Mutating a nanobody against GldH

The target is the gliding motility-associated lipoprotein GldH from Reichenbachiella.

Target sequence: MKNIVRALIPFVLLTLCTGFRSDDRLKFYWGEREIVYTSGVSLTEINQPNNANKLRFVIREDLIQEIDPQNTQIEIDLVRGRSSVYNYRFSNIQSHTTLKIEKIYSSLRMGDTILIQFKGVEGVLPQIIGIKIKD

Starting nanobody, numbered sequentially along the chain: QVQLVETGGGLVQPGGSLKLSCAASGSISSFNFIGWYRQAPGKQRELVATMLDNGYTKSEDSVKGRFTISRDNAKNTVYLQMNSLKPEDTAVYYCNAIRYGGVDRNYWGQGTQVTVSS

Co-folded model of the target and the binder:
């Protein structure tokens, strides 16, 4: 009944320490760099990695059977200021998916956001990953 | 700690309009992502509109041309203008706000019901 301990005062310190754990349902790589995220919606800010014209997604094998490839989509926006300057959509998601993003990669500027949305995977995979470019 | 409270839901006829509000107890200008989601009975929660801190907005395909996300920083409020409402828009609508880099920086409201029925 009195769950003021659930007000999570001790959890503030522990949560900050545990805020770096990655979600193991989906591993996401930009070039050679793993992008660490928490479940659901994740936003991160990084320096542009070298030789990073590919995105790779690795879905845990036991989850791939819960995804209908005909109804799944990855949508990628390169957001600059108030505009999407590039939009790319991919269908038929597999357990190991490599997406070539050469046009996005060659066009990147400081302050851009790569916004990645996973559709048709609600309850199975994270919904949104945002990557803001620092340099 | 930031609290988000949605208001403005209700019963409306097909073709009608509603404007939802999401009032924040803290500054909304500090959030990097603001989104409106909806969950219809028996369905999973889905994103309908997105706003980034740089002013980018996006309405998802199912509502494009009909729903518009906006904000008023002075009032610490985010809006969803919903036009040309259809029965399939019936759902509980939630606002979500996120700051970069934190587990405890992902906030959800408790939702407001929208019912589109004649």
């Amino acid at each position: 009944m009195k769950n003021i301990v659930r007000a999570l005062i001790p959890f503030v310190l522990l949560t900050l320490c545990t805020g770096f754990r990655s979600d193991d349902r989906l591993k996401f790589y930009w070039g050679e760099r793993e992008i660490v995220y928490t479940s659901g919606v994740s936003l991160t800010e990084i320096n542009q990695p070298n030789n990073a014209n590919k995105l790779r997604f690795v879905i845990r094998e036991d989850l791939i059977q819960e995804i209908d490839p005909q109804n799944t989509q990855i949508e990628i926006d390169l957001v600059r200021g108030r505009s999407s300057v590039y939009n790319y959509r991919f269908s038929n998601i597999q357990s190991h998916t490599t997406l070539k993003i050469e046009k996005i990669y060659s066009s990147l500027r400081m302050g851009d956001t790569i916004l990645i949305q996973f559709k048709g995977v609600e309850g199975v995979l994270p919904q949104i990953i945002g990557i803001k470019i620092k340099d | 700690q930031v609290q988000l409270v949605e208001t403005g839901g209700g019963l409306v006829q097909p073709g009608g309009s509603l404007k939802l509000s999401c009032a924040a107890s803290g500054s909304i200008s500090s959030f990097n992502f603001i989104g409106w989601y909806r969950q219809a009975p028996g369905k999973q929660r889905e994103l309908v509109a997105t706003m980034l801190d740089n002013g980018y907005t996006k309405s998802e395909d199912s509502v494009k041309g009909r729903f518009t996300i906006s904000r008023d920083n002075a009032k610490n409020t985010v809006y969803l203008q919903m036009n040309s409402l259809k029965p399939e828009d019936t759902a509980v609508y939630y606002c979500n706000a996120i700051r970069y880099g934190g587990v405890d920086r992902n906030y959800w409201g408790q939702g407001t019901q929208v019912t589109v029925s004649s």

All structures and changes in binding described here are computed predictions, not laboratory measurements.

In the starting nanobody, F33 rests on target L43 and I128, G55 grazes target R82, and Y56 lies across target V79, R82, S83, S84 and L115. Tighter or looser binding after F33Y, G55W and Y56V? Far looser, by prediction, so the starting design remains the parent sequence. The variant cannot be placed reliably on the target. Losing the broad ring at 56 is a plausible cause, but the three mutations cannot be separated.

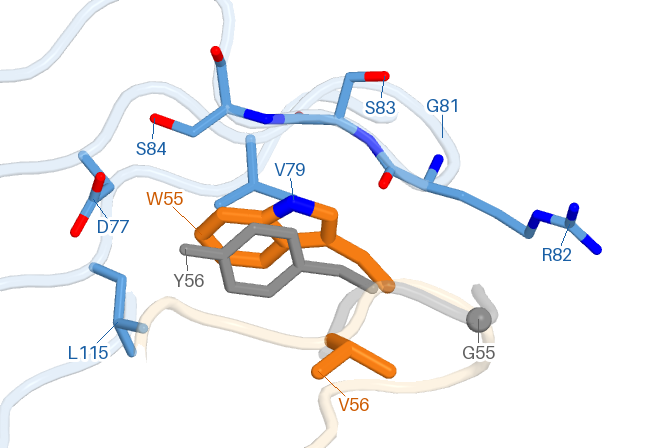
G55W and Y56V, overlaid on the parent's pose near target V79, R82 and L115, with old side chains gray, new ones orange and target residues blue. The close-ups each come from a single predicted structure, whose polar contacts are dashed; a bond that most other predictions lack is treated as absent in the text.

Nanobody L52 contacts target V79 and T113, Y56 covers the neighbouring patch, and Y100 meets target L43, T44 and K132. Do L52G, Y56T and Y100D improve complementarity at the interface? No, predicted binding worsens greatly, and the parent stays. No dependable binding geometry emerges, perhaps because so much nonpolar surface is removed at once.

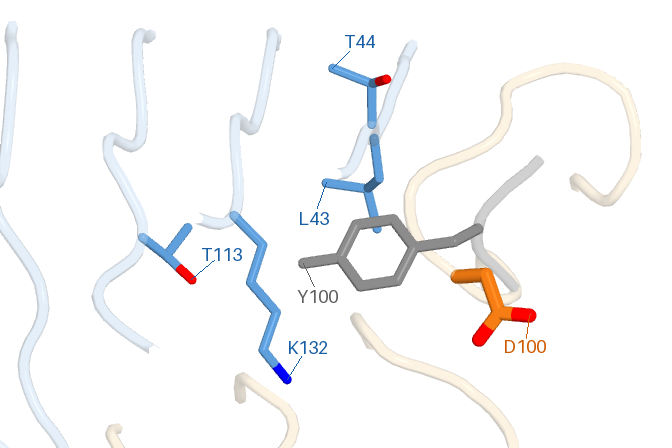
Y100D, overlaid on the parent's pose near target L43, T44 and K132.

Nanobody D53 just reaches target K132, D104 has no consistent partner, and Y56 covers the patch around target V79. At a best estimate, do D53L, Y56N and D104N strengthen, weaken or preserve binding? They weaken it sharply, by this prediction, and are dropped. The new contacts are too uncertain to read, though the loss of Y56 is common to every step so far.

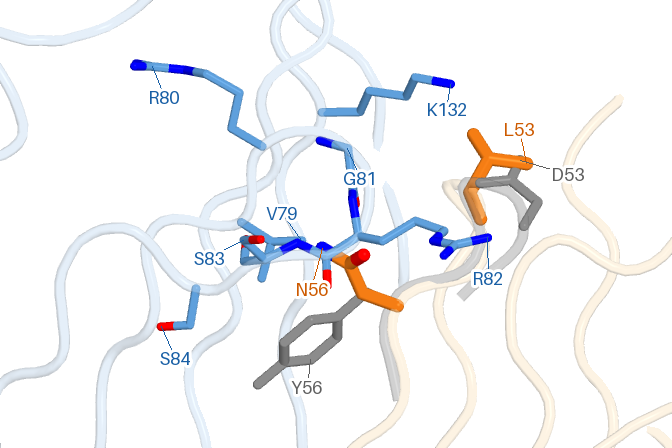
Y56N and D53L, overlaid on the parent's pose near target V79, R82 and K132.

N54, in the nanobody's CDR2 loop, sits against target G81 and hydrogen-bonds to its backbone. Tighter or looser after N54T? Tighter, as computed, and T54 enters the parent sequence. Threonine makes the same contacts, so they do not explain the gain. Its branched, less flexible side chain may hold the arrangement more steadily.

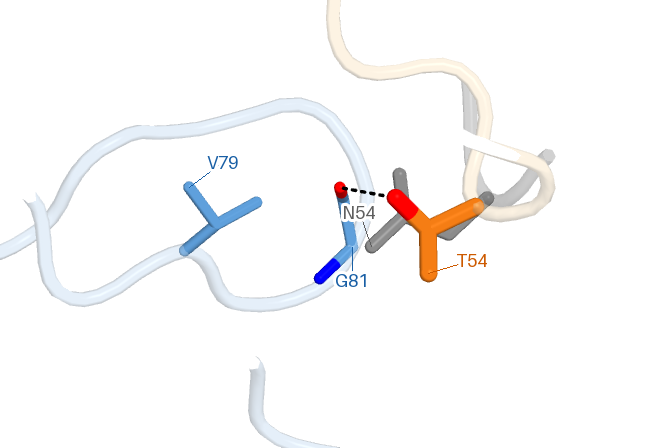
N54T beside target V79 and G81.

In this parent, N32 of CDR1 and Y100 of CDR3 both lean on target L43, while nanobody D104 has no regular contact. Do N32D, Y100L and D104E improve the fit? Yes, modelled binding improves, and all three are carried forward. D32 forms a salt bridge with target K132, L100 lies along target L43, T44 and E45, and E104 remains unengaged. Nanobody L52 and Y56 also pick up target L115, and I98 reaches target S42. The charge pair and the better-seated leucine could each contribute.

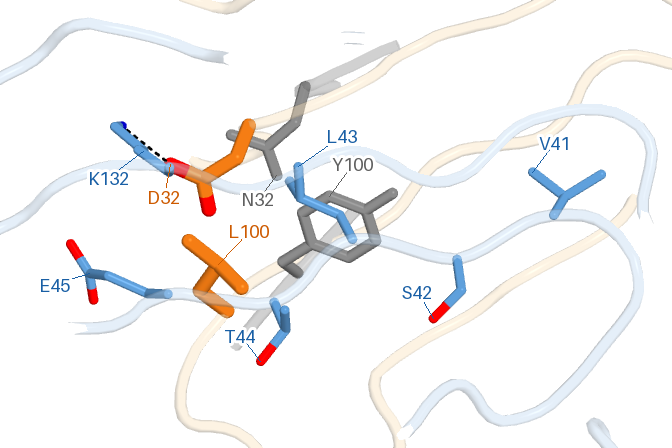
Y100L and N32D beside target L43, T44, E45 and K132.

Nanobody Y56 spans target V79, R82 to S84 and L115, L100 follows target L43 to E45, and N106 hydrogen-bonds to the backbone of target V41. Would Y56R, L100E and N106D strengthen, weaken or preserve binding? They are expected to weaken it greatly, and none is kept. R56 gains a salt bridge to target D77 but retains only V79 and R82 of the old patch. E100 merely brushes target L43, D106 gives up the backbone bond, and nanobody E60 and D61 lose their bridges to target K119 and R89. The new charge pair apparently cannot repay these losses.

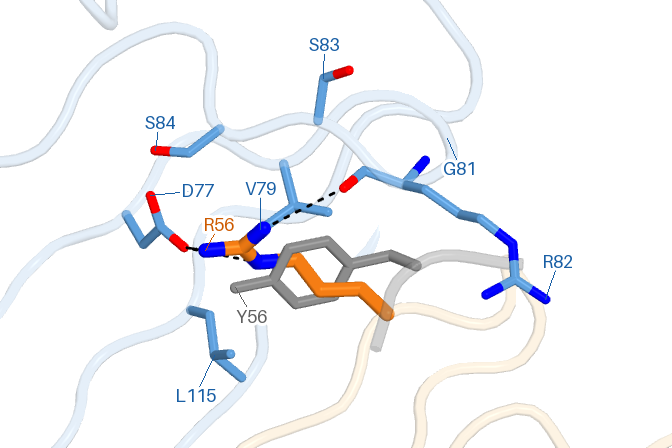
Y56R beside target D77, V79, R82 and L115.

Nanobody L52 nestles against target V79, T113 and L115, G55 skims target R82, and I98 covers target V41 to L43. Tighter or looser after L52F, G55S and I98L? Much looser, by prediction, leaving the parent unchanged. F52 trades target V79 for L43, S55 touches target R82 and bonds to the G81 backbone, and L98 keeps its predecessor's partners. Nanobody T54 loses its bond to target G81, D32 its salt bridge, and Y37 its contact with target V41. Added bulk in CDR2 may shift the loop.

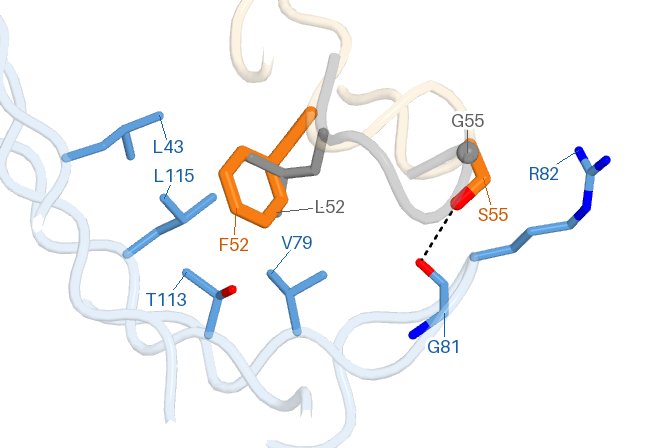
L52F and G55S beside target L43, V79, G81 and R82.

Nanobody D53 now forms a salt bridge with target K132, while Y56 and L100 cover the patches around target V79 and L43, respectively. Do D53W, Y56N and L100I improve complementarity? No, computed binding is far worse, and the set is discarded. With no trustworthy placement of the variant, the lost charge at 53 and the lost ring at 56 are only suspects.

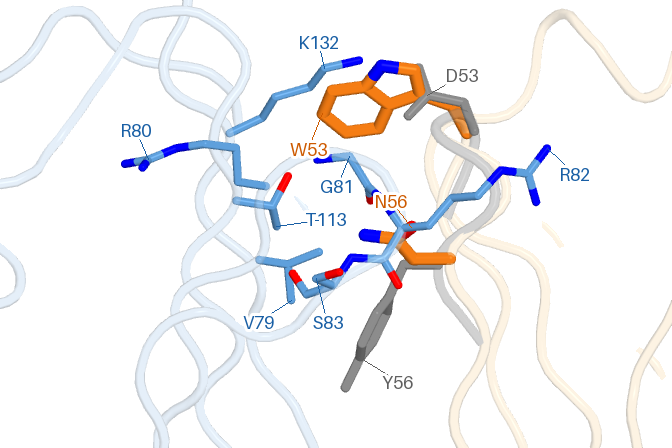
Y56N and D53W, overlaid on the parent's pose near target V79, R82 and K132.

Nanobody D32 pairs with target K132, L52 sits on target V79, T113 and L115, and G55 lies at the edge of target R82. Do D32R, L52F and G55D strengthen, weaken or preserve binding? They weaken it severely, by this computed estimate, so the parent stands. R32 touches target L43 but puts a positive charge near K132. F52 again swaps target V79 for L43, D55 leans on target R82, and T54 comes away from target G81. Repulsion and a displaced CDR2 are both plausible causes.

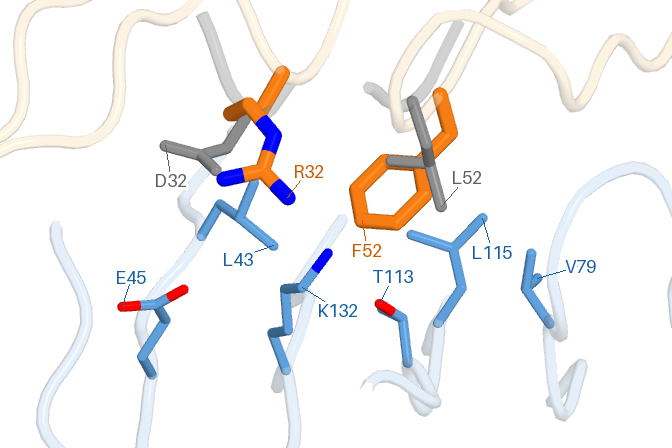
L52F and D32R beside target L43, V79, L115 and K132.

Tighter or looser after L52G alone, which removes the nanobody side chain lying on target V79, T113 and L115? Far looser, as modelled, and leucine stays. Glycine makes no lasting contact, while nanobody F33 loses target I128 and D53 loses its bridge to target K132. This single mutation suggests that L52 both fills a largely hydrophobic spot and supports the contacts around it.

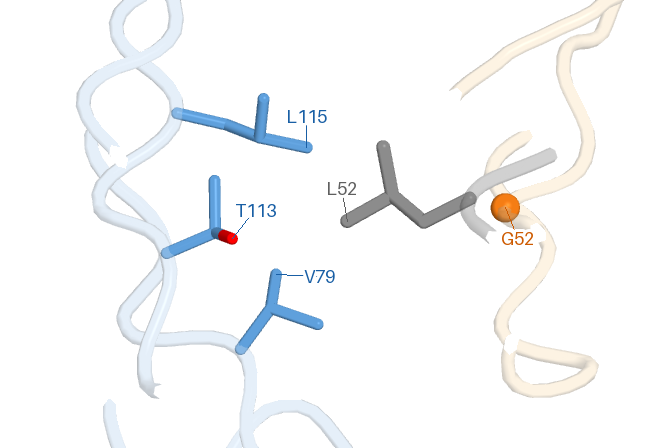
L52G beside target V79, T113 and L115.

Nanobody G55 makes only glancing contact with target R82. Does G55K improve the fit? No, predicted binding worsens, and glycine is retained. Lysine reaches target G81 and R82, but nanobody T54 loses its hold on G81 and L52 slips off target L115. A side chain here probably disturbs the CDR2 turn, since the variants carrying S55 and D55 lose the same T54 hydrogen bond.

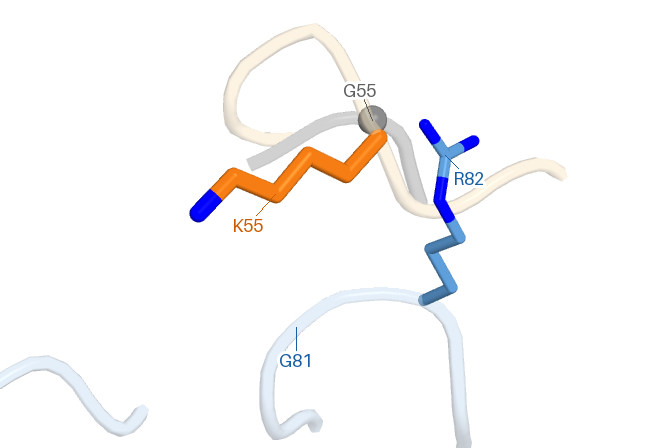
G55K beside target G81 and R82.

Nanobody F33 currently touches target V41, L115 and I128. At a best estimate, does F33V strengthen, weaken or preserve binding? It weakens predicted binding greatly and is not adopted. Valine reaches only target L43, and nanobody L52, I98 and W108 lose contact with target L115, L43 and V41, respectively. It seems too small to fill this hydrophobic space as a ring does.

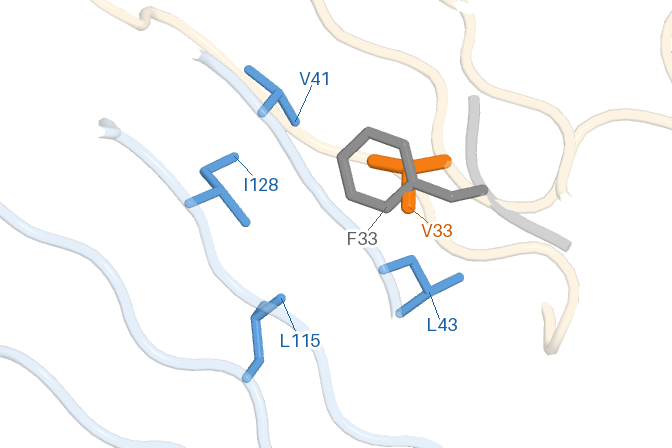
F33V beside target V41, L43, L115 and I128.

Nanobody L52 rests on target V79, T113 and L115, N96 grazes target V41, and N106 bonds to that valine's backbone. Tighter or looser after L52I, N96A and N106D? Looser, by prediction, so the parent is kept. I52 holds the same partners, A96 has no steady contact, and D106 only brushes target S39. Nanobody E46 also comes near the like-charged target E122. The backbone bond disappears in both variants carrying N106D, making it a reasonable but unproven explanation.

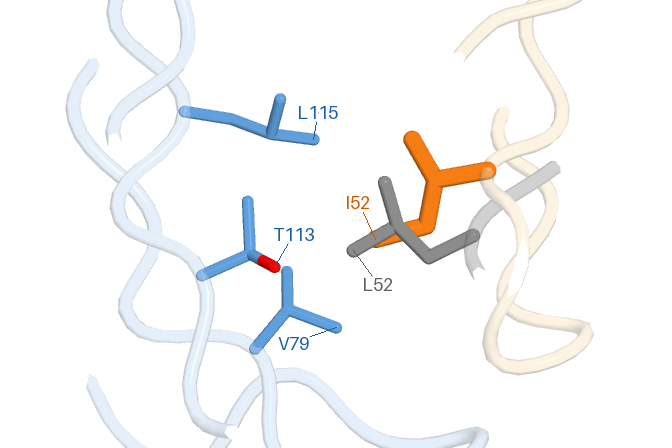
L52I beside target V79, T113 and L115.

Nanobody Y56 lies over target V79, R82, S83, S84 and L115. Does Y56W improve complementarity? No, modelled binding is about the same, and tyrosine stays. Tryptophan covers much the same patch, adds target D77 and hydrogen-bonds to target S84, while nanobody L100 and W108 lose contact with target E45 and V41. A broad aromatic face appears to be what this site needs.

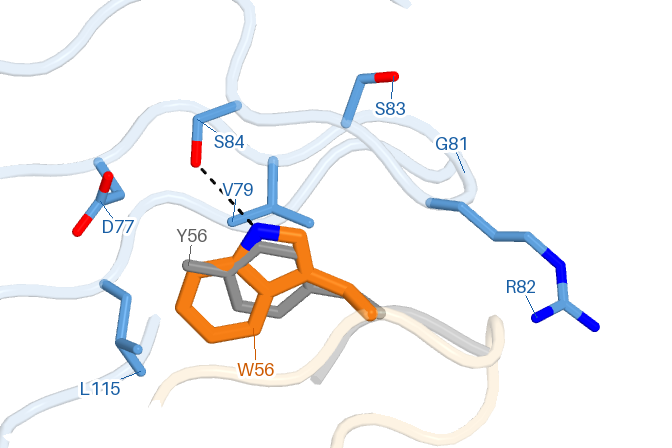
Y56W beside target D77, V79, R82 and S84.

Nanobody L52 occupies the spot by target V79, T113 and L115, T54 bonds to target G81, and E104 lacks a regular partner. Would L52P, T54A and E104S strengthen, weaken or preserve binding? They are predicted to weaken it sharply and are set aside. P52 keeps only target L115, A54 loses the hydrogen bond, and S104 just skims target L43. The salt bridge from nanobody D32 also goes. Shorter CDR2 side chains, and perhaps proline's constraint on the backbone, are likely causes.

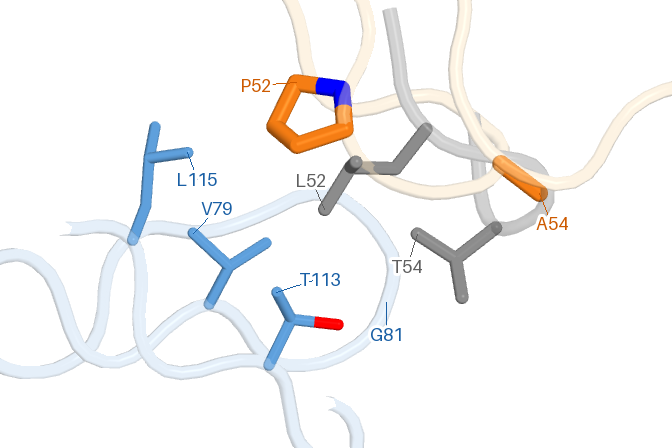
L52P and T54A beside target V79, G81, T113 and L115.

Nanobody K58 forms salt bridges with target E75 and D77 and a hydrogen bond with target Q117, though it lies near target K119. Y56 covers the target's V79 patch, and I98 its V41 to L43 stretch. Tighter or looser after Y56S, K58H and I98E? Far looser, as computed, and the parent remains. The complex is too uncertain to inspect. Removing a ring, giving up a positive charge and placing an acid by nonpolar residues could all hurt.

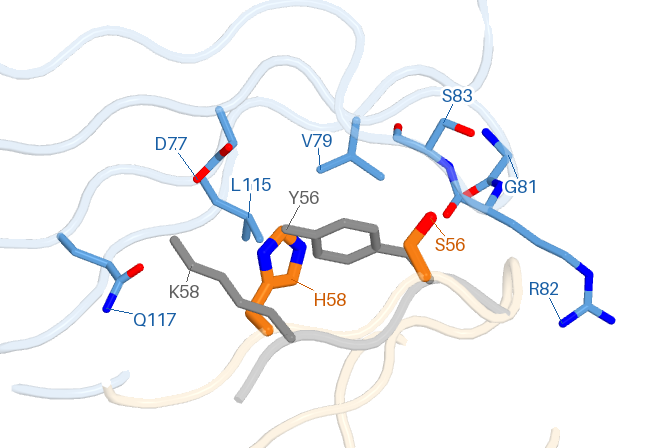
Y56S and K58H, overlaid on the parent's pose near target D77, V79 and Q117.

Nanobody D32 bridges to target K132, F33 contacts target V41, L115 and I128, and G101 in CDR3 has no consistent contact. Do D32N, F33Y and G101K improve the fit? Yes, predicted binding improves, and all three join the parent sequence. N32 only grazes target L43 and K132, Y33 keeps target V41, K101 finds no steady partner, and L100 loses target E45. These contacts do not explain the gain, and no single mutation can be credited. The result does suggest that the D32 salt bridge is dispensable, and that the first step's loss owes more to G55W or Y56V than to F33Y.

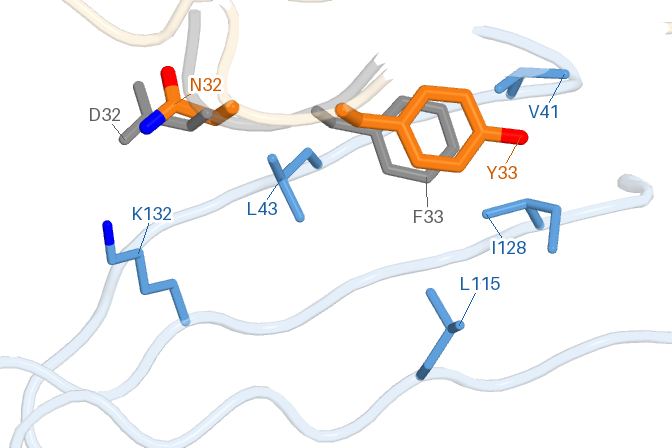
F33Y and D32N beside target V41, L43, I128 and K132.

This last variant is the best design overall and is predicted to bind far better than the start. It carries F33Y, N54T, Y100L, G101K and D104E, with position 32 back to asparagine.

Final sequence: QVQLVETGGGLVQPGGSLKLSCAASGSISSFNYIGWYRQAPGKQRELVATMLDTGYTKSEDSVKGRFTISRDNAKNTVYLQMNSLKPEDTAVYYCNAIRLKGVERNYWGQGTQVTVSS

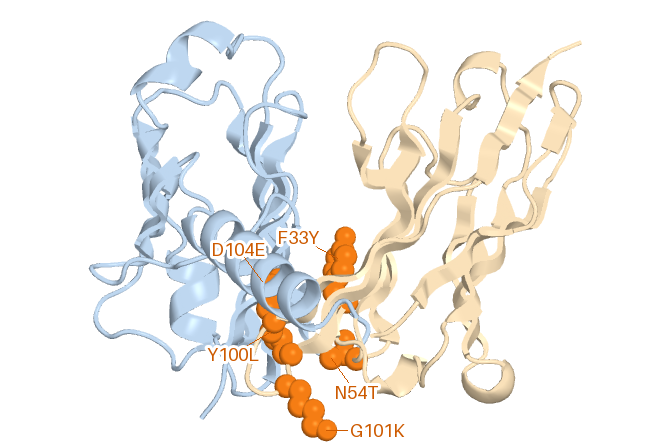
The whole final complex, with the target pale blue, the nanobody pale orange and side chains that differ from the start as orange spheres.

Against this target, the predictions favor a CDR2 that fits closely around target V79. That means a medium aliphatic side chain such as leucine at nanobody position 52, a compact hydrogen-bonding threonine at 54 for the backbone of target G81, glycine at 55, and tyrosine or tryptophan at 56. Along the target's V41 to T44 strand, they favor an aromatic ring at 33, aliphatic residues at 98 and 100, and asparagine at 106 to bond to the backbone. In the final complex, nanobody E104 adds hydrogen bonds to target T38, S42 and the L43 backbone, while framework Y37 and W108 rest on target V41.

Complementary charges surround these patches, although none is tested alone: nanobody D53 with target K132, K58 with target E75 and D77, E60 with target K119, and D61 with target R89 and K119. The predictions argue most directly against emptying position 52, shrinking 33 to valine or putting lysine at 55. On the weaker evidence of combined mutations, they also disfavor nonaromatic residues at 56, phenylalanine or proline at 52, other side chains at 55, arginine at 32, and acids at 98, 100 or 106.